The target was an endonuclease NucS domain-containing protein from Deinococcus, possibly a single domain of it.

Target sequence: MGLYAQDADGNYVVVELKRNNATQEAVHQLSRYVEAMSNTLPITARVRGILAAPGITRPAALSLERAGLEFREMQALPSARVTAAQPTLF

Starting minibinder sequence: MDSLTKAFINLLINTIQEHYVKLVENPESEESEDYLLMMVAAVNILEEELEKIKDPKEKKELEEFIKKSKKDIEKFQKKREKAEKNQ

In silico complex, binder last:
């Protein structure tokens, strides 16, 4: 699940949201998406990639830093322990 | 503040507002969890972007928007939790 914004100069920001702690796979998926977007943009365009999740594993955090991507810890939603039979759960 | 950050802050504000409307209109829908998740994420990200605003009037206005948004999320979550218990 994601958001994106672009300014008039073609600079770009993308946010990838995860319900659970972000893993290395989530970082690789975001990295591939950011790279694909960069390939469609002018060479001077800046692209920001932001991974938003309740938490992140240490290997994933290191991978994000290496890739020049950002992490945003989001507030955990209230318990999701209530069953799927209650669609208003939180 | 650069143009990308300005566009992003505007997107985050609009996202919060639009998803809150969807939550209120359809509080028990299957999609409501996604609306709430998106709204929470946008608020947290907006808090980080807030520090990039240099104009004190604009920063204060955004701070108040964030504060209201957090209250709206909290009220919605408490309402759901209460309805869940009462079945």
């Amino acid at each position: 699940m994601g958001l994106y914004a672009q300014d008039a100069d073609g600079n770009y920001v993308v946010v990838e949201l995860k319900r659970n702690n972000a893993t290395q796979e989530a970082v690789h998926q975001l990295s591939r998406y950011v790279e694909a977007m960069s390939n469609t943009l002018p060479i001077t365009a800046r692209v920001r990639g932001i991974l938003a999740a309740p938490g992140i594993t240490r290997p994933a955090a290191l991978s994000l830093e290496r890739a020049g991507l950002e992490f945003r810890e989001m507030q955990a939603l209230p318990s999701a322990r209530v069953t799927a039979a209650q669609p208003t759960l939180f | 503040m650069d143009s990308l950050t300005k566009a992003f802050i505007n997107l985050l504000i609009n996202t919060i507002q639009e998803h809150y409307v969807k939550l209120v209109e359809n509080p028990e829908s299957e999609e409501s969890e996604d609306y709430l998740l998106m709204m929470v994420a946008a608020v947290n990200i907006l808090e980080e972007e807030l520090e990039k605003i240099k104009d004190p009037k604009e920063k204060k206005e955004l701070e108040e928007f964030i504060k209201k948004s957090k209250k709206d999320i909290e009220k919605f979550q408490k309402k759901r939790e209460k309805a869940e218990k009462n079945q």

All structures and binding outcomes here were predicted by computation, and none was measured.

## Variant 1

Asp2→Gln + Asn44→Ile was predicted to weaken binding greatly. In the starting binder, Asp2 formed a salt bridge with target Arg46, and Asn44 lay against target Met74. The variant could not be placed reliably on the target. Losing the charge pair was a plausible cause, although the two mutations were not separated.

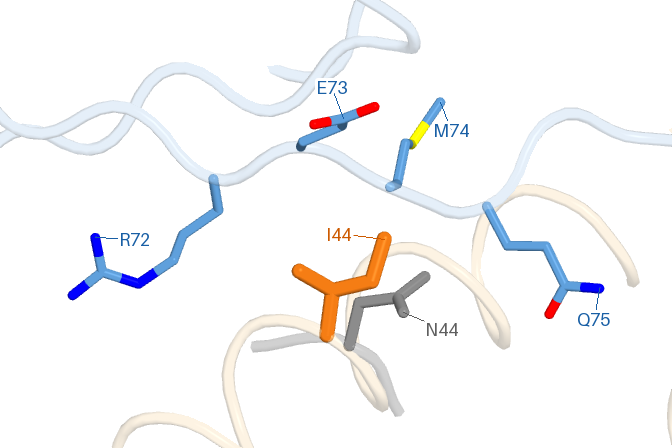
Asn44→Ile overlaid on the earlier pose near target Arg72 and Met74, with the old side chain gray, the new one orange and target residues blue. In every panel, a dashed line is a polar contact in that particular model; some don't hold up in repeat predictions, and the text doesn't count them.

## Variant 2

Glu49→Asp + Glu81→Leu was strongly disfavored by the calculation, which found no dependable binding mode. Binder Glu49 had paired with target Arg48, whereas Glu81 had no consistent partner. Aspartate keeps the charge but is one methylene shorter, so it may have fallen short of the arginine.

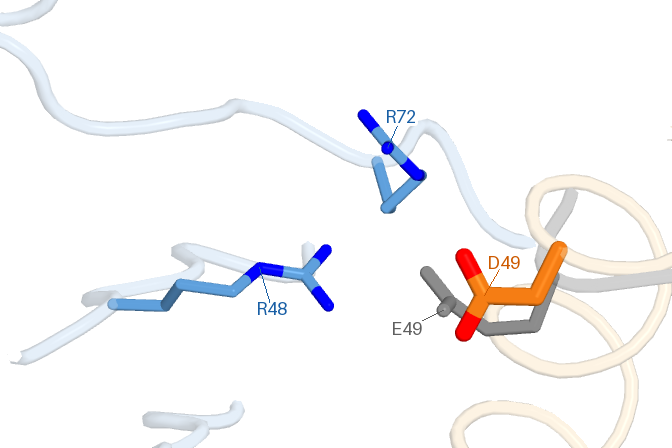
Glu49→Asp overlaid on the earlier pose beside target Arg48 and Arg72.

## Variant 3

Lys52→Arg left predicted binding essentially unchanged. The lysine sat near the like-charged target Arg48, and its replacement was near target Arg72 as well. Exchanging one cation for another presumably did nothing to relieve repulsion. The starting design remained the current lead.

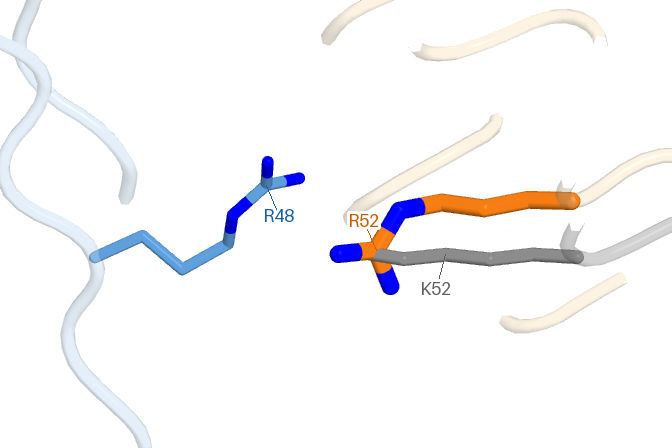
Lys52→Arg beside target Arg48.

## Variant 4

Glu33→Asp + Gln77→Val was predicted to strengthen binding and became the current lead. In the binder's second helix, Glu33 had grazed target Arg19 and Pro87, while Asp33 grazed target Arg19, Ser79 and Ala80. In the third helix, Val77 gave up the glutamine's contact with target Pro78.

The pose also shifted, bringing binder Arg80 against target Ala80 and ending the packing of binder Leu4 against target Asp7. These small exchanges did not clearly explain the gain.

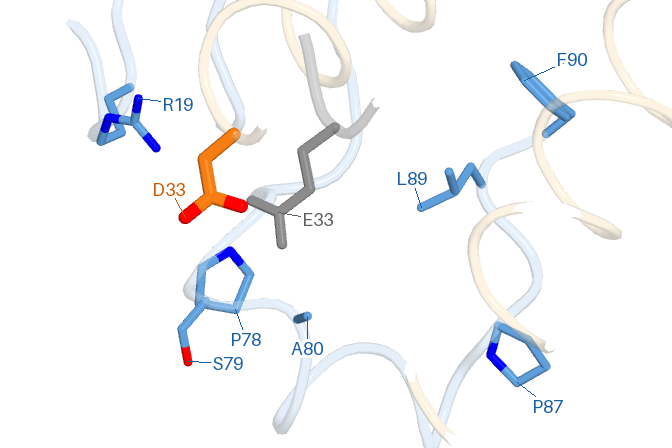
Glu33→Asp near target Arg19, Ser79, Ala80 and Pro87.

## Variant 5

Leu4→Arg + Leu12→Phe + Glu74→Leu was predicted to diminish binding sharply, and the complex became uncertain. Binder Leu4, in the first helix, had nestled against target Asn11, Tyr12, Val13 and Arg48, with a backbone hydrogen bond to Asp7. Binder Leu12 and Glu74 had only brushed the target. The likeliest culprit was therefore Arg4, which put a long cation beside target Arg48.

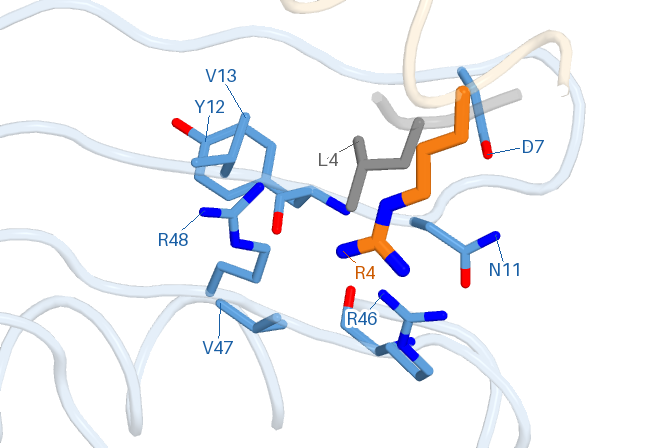
Leu4→Arg overlaid on the earlier pose among target Asp7, Asn11, Val13 and Arg48.

## Variant 6

The calculation favored Met38→Lys + Ile73→Val + Gln87→Asn, and all three were carried forward. Binder Lys38 kept the methionine's contacts with target Met1 and Leu3 and added Leu17, plausibly through the hydrocarbon part of its side chain. Binder Val73 lost the isoleucine's contact with target Phe90 and only skimmed Gln75. The binder's last residue had no lasting contact in either form.

Elsewhere, binder Asp33 gained hydrogen bonds with target Arg19 and Ala80, and binder Arg80 reached target Pro78. No single mutation could be credited.

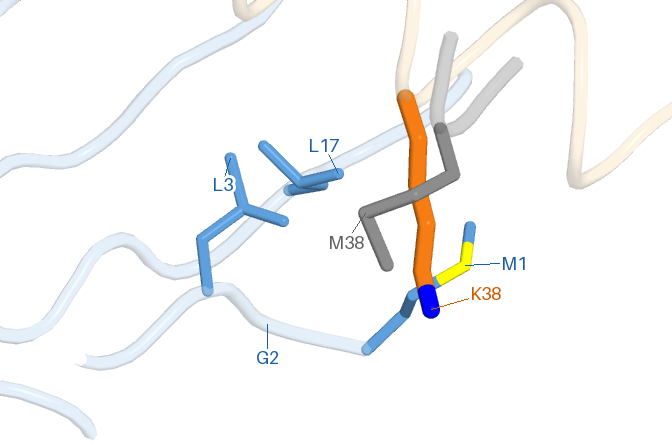
Met38→Lys beside target Met1, Leu3 and Leu17.

## Variant 7

Leu4→Gly + Val40→Ile + Ala83→Leu was heavily disfavored by the calculation and yielded no credible complex. Glycine removed the side chain that had met target Asn11, Tyr12 and Arg48, and it also tends to destabilize helices. The other mutations added bulk where binder Val40 already touched target Met74 and Leu77 and binder Ala83 touched target Val82. Lost packing or crowding could each have contributed.

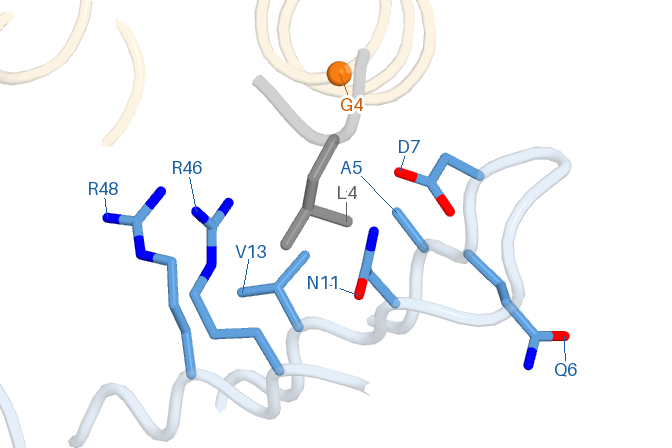
Leu4→Gly overlaid on the earlier pose near target Asp7, Asn11 and Arg48.

## Variant 8

Glu49→Arg + Glu84→Met was predicted to weaken binding severely, leaving the binder's position unresolved. Reversing the charge at binder position 49 replaced a salt-bridge partner of target Arg48 with a likely source of repulsion, which nearby target Glu70 may have been unable to offset. Binder Glu84 had rested against target Pro78, so its replacement could also have mattered.

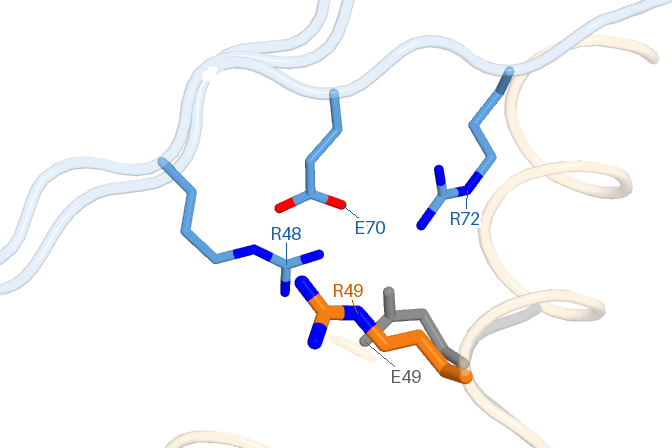
Glu49→Arg overlaid on the earlier pose beside target Arg48, Glu70 and Arg72.

## Variant 9

Asp33→Glu + Val77→Gln, which restored two starting residues, was strongly disfavored by the calculation. No reliable pose emerged. In the current lead, Asp33 hydrogen-bonded through its backbone to target Arg19, and also to target Ser79 and the backbone of Ala80, while Val77 now touched target Pro78.

The longer glutamate may have fitted this network poorly. Because the starting design had docked with both Glu33 and Gln77, their effect apparently depended on the surrounding sequence.

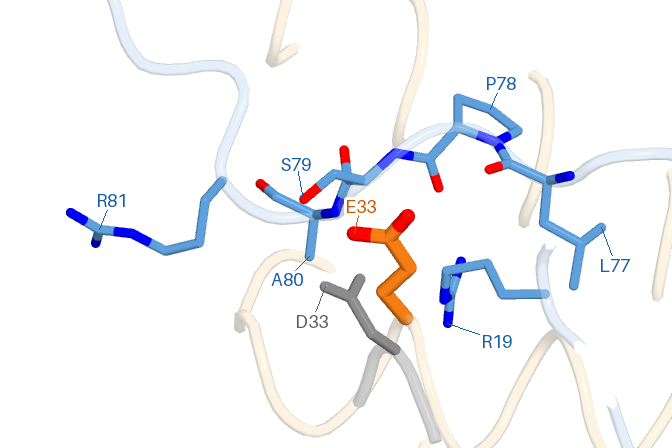
Asp33→Glu overlaid on the earlier pose near target Arg19, Ser79 and Ala80.

## Variant 10

Asp33→Asn + Leu37→Lys was predicted to diminish binding greatly, with no well-defined complex. Asparagine kept the size of binder Asp33 but removed its charge and altered its hydrogen bonding. Binder Leu37 had sat among target Met1, Leu17, Met74 and Leu77, a nonpolar patch where burying a lysine's charge would probably be costly.

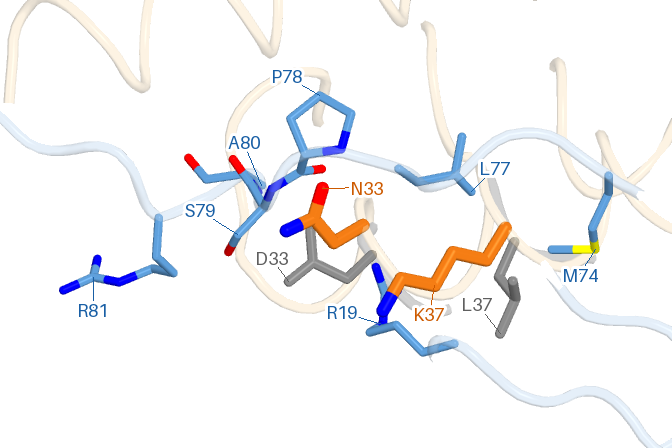
Leu37→Lys and Asp33→Asn overlaid on the earlier pose near target Arg19, Met74, Leu77 and Ser79.

## Variant 11

Asp34→Trp + Asn86→Ser + Asn87→Ser was predicted to weaken binding. Binder Asp34 had touched target Met1, but the much larger tryptophan found no stable partner. Neither of the binder's last two positions engaged the target before or after.

Binder Asp33 also lost its hydrogen bond to target Arg19 and its packing against Ser79, and binder Leu37 lost target Leu17. This suggested that the bulky ring had disturbed its neighbors.

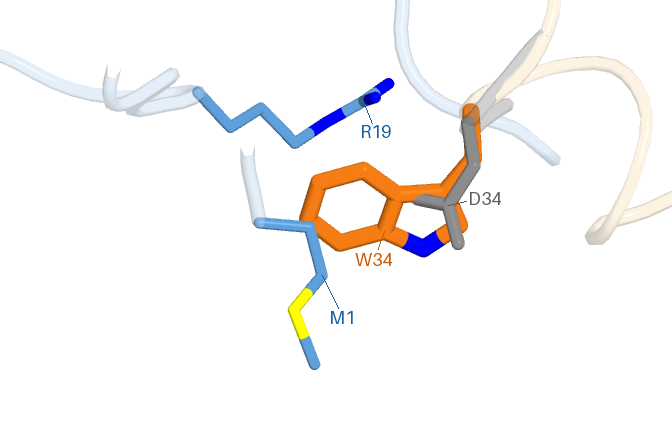
Asp34→Trp beside target Met1 and Arg19.

## Variant 12

Phe8→Leu + Asn44→Val was predicted to boost binding, and this variant became the current lead. Binder Phe8 had spanned target Ala5, Val13, Val15 and Ile50, whereas Leu8 touched only Val13. Binder Val44 met target Met74, as the asparagine had.

The contacts alone did not account for the improvement. Valine may have suited the nonpolar methionine better, or leucine may have let the first helix sit more comfortably.

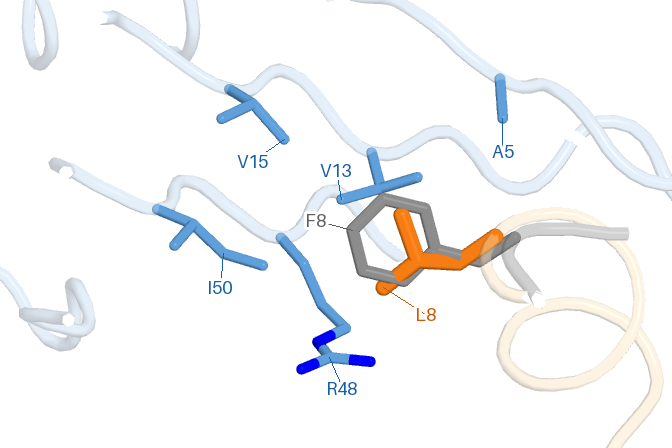
Phe8→Leu near target Ala5, Val13, Val15 and Ile50.

## Variant 13

The calculation strongly disfavored Ala7→Leu + Lys52→Arg and could not settle on a pose. Binder Ala7 had lain against target Asp7, and binder Lys52 near target Arg48. Since Lys52→Arg alone had been neutral in the starting design, suspicion fell on the leucine, which may have been too large for that spot.

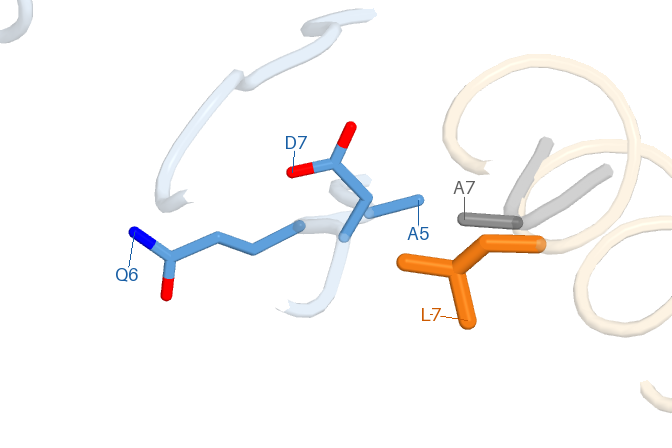
Ala7→Leu overlaid on the earlier pose beside target Ala5, Gln6 and Asp7.

## Variant 14

Arg80→Phe was predicted to strengthen binding and was kept. In the binder's third helix, the arginine had touched target Pro78 and Ala80 and hydrogen-bonded to the Pro78 backbone. Phenylalanine gave up that bond but lay across target Pro78, Ser79 and Ala80. Binder Leu37 also gained contact with target Arg19, and binder Ala83 with target Ala80.

This single mutation could take the credit. Aromatic rings pack well against proline, which probably made phenylalanine the better match for this loop.

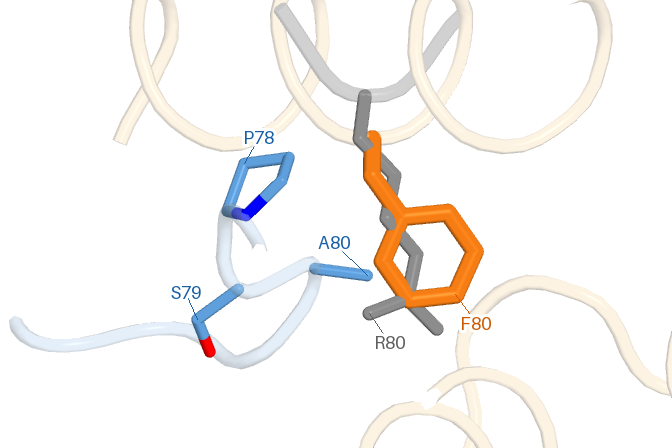
Arg80→Phe beside target Pro78, Ser79 and Ala80.

## Variant 15

Leu4→Asp was predicted to diminish binding drastically, enough by itself to leave no trustworthy pose. The leucine had fitted against target Asp7, Asn11, Tyr12, Val13 and Arg48. Aspartate offered less nonpolar surface and put a negative charge near target Asp7. Together with the arginine and glycine variants, this pointed to a need for hydrophobic bulk at binder position 4.

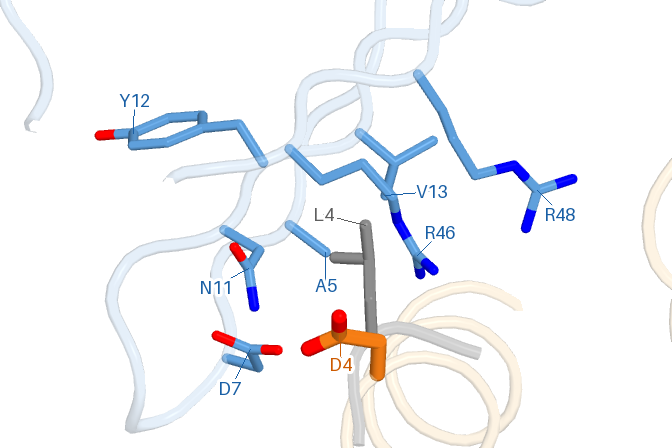
Leu4→Asp overlaid on the earlier pose among target Asp7, Tyr12, Val13 and Arg48.

## Variant 16

Leu4→Gly + Asp33→Glu + Val40→Asp was heavily disfavored by the calculation, and the binder's placement was uncertain. The mutations removed the Leu4 side chain, lengthened Asp33, which by now also formed a salt bridge with target Arg81, and introduced a charge where Val40 had met target Met74 and Leu77. Any of these could have been responsible.

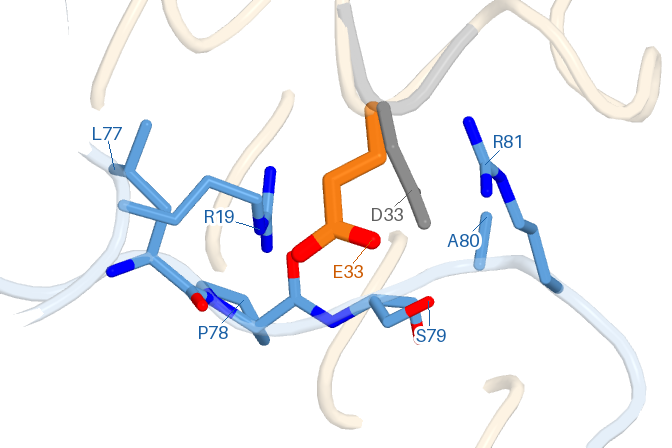
Asp33→Glu overlaid on the earlier pose near target Arg19, Ser79, Ala80 and Arg81.

## Variant 17

Leu36→Arg + Glu84→Asp was predicted to weaken binding. Binder position 36 only grazed target Leu77 with either side chain. Binder Glu84 had touched target Pro78 and hydrogen-bonded to the Ser79 backbone, but Asp84, perhaps too short, merely brushed target Thr83.

New contacts elsewhere, including a salt bridge from binder Asp34 to target Arg19, apparently did not compensate. Binder Thr15, Asp33 and Val77 also lost their contacts with target Leu3, Arg81 and Pro78, respectively.

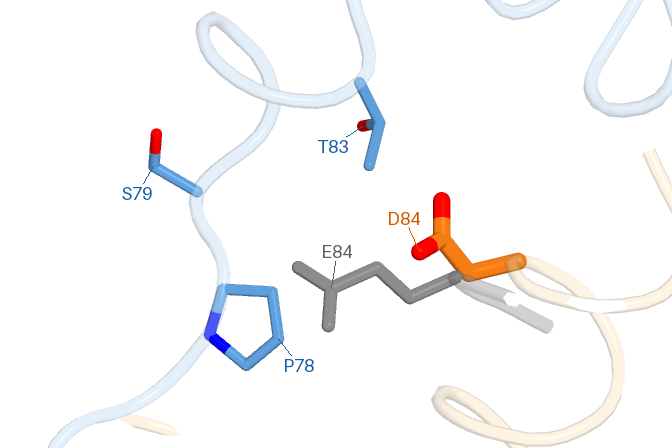
Glu84→Asp near target Pro78, Ser79 and Thr83.

## The resulting design

Variant 14 was the best overall, with a confidently modelled interface and far stronger predicted binding than the starting design. It carried Phe8→Leu + Glu33→Asp + Met38→Lys + Asn44→Val + Ile73→Val + Gln77→Val + Arg80→Phe + Gln87→Asn.

Final sequence: MDSLTKALINLLINTIQEHYVKLVENPESEESDDYLLKMVAAVVILEEELEKIKDPKEKKELEEFIKKSKKDVEKFVKKFEKAEKNN

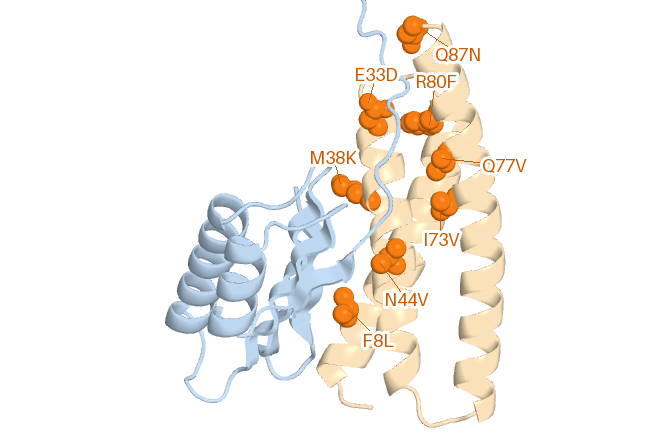
The final complex, with the target pale blue, the binder pale orange and the side chains that differ from the start as orange spheres.

The predictions favored nonpolar side chains against the target's strands and adjoining loops. Binder Leu4 lay by target Tyr12 and Val13, with Leu8 and Leu11 continuing that face, while binder Leu37, Val40, Ala41 and Val44 covered the patch around target Leu17, Met74 and Leu77. An aromatic ring at binder position 80 suited the target's Pro78 loop.

Acidic binder residues supplied the polar anchors: Asp2 for target Arg46, Glu49 for Arg48 and Arg72, Asp33 for Ser79 through Arg81, and Glu84 for the Ser79 backbone. Length seemed to matter, with the short acid favored at 33 and the long one at 49 and 84.

The clearest change to avoid was aspartate in place of Leu4. Evidence from combined mutations also argued against glycine or arginine there, charges at binder positions 37 and 40, added bulk at 7 and 34, and loss of the acids at 2, 33 and 49.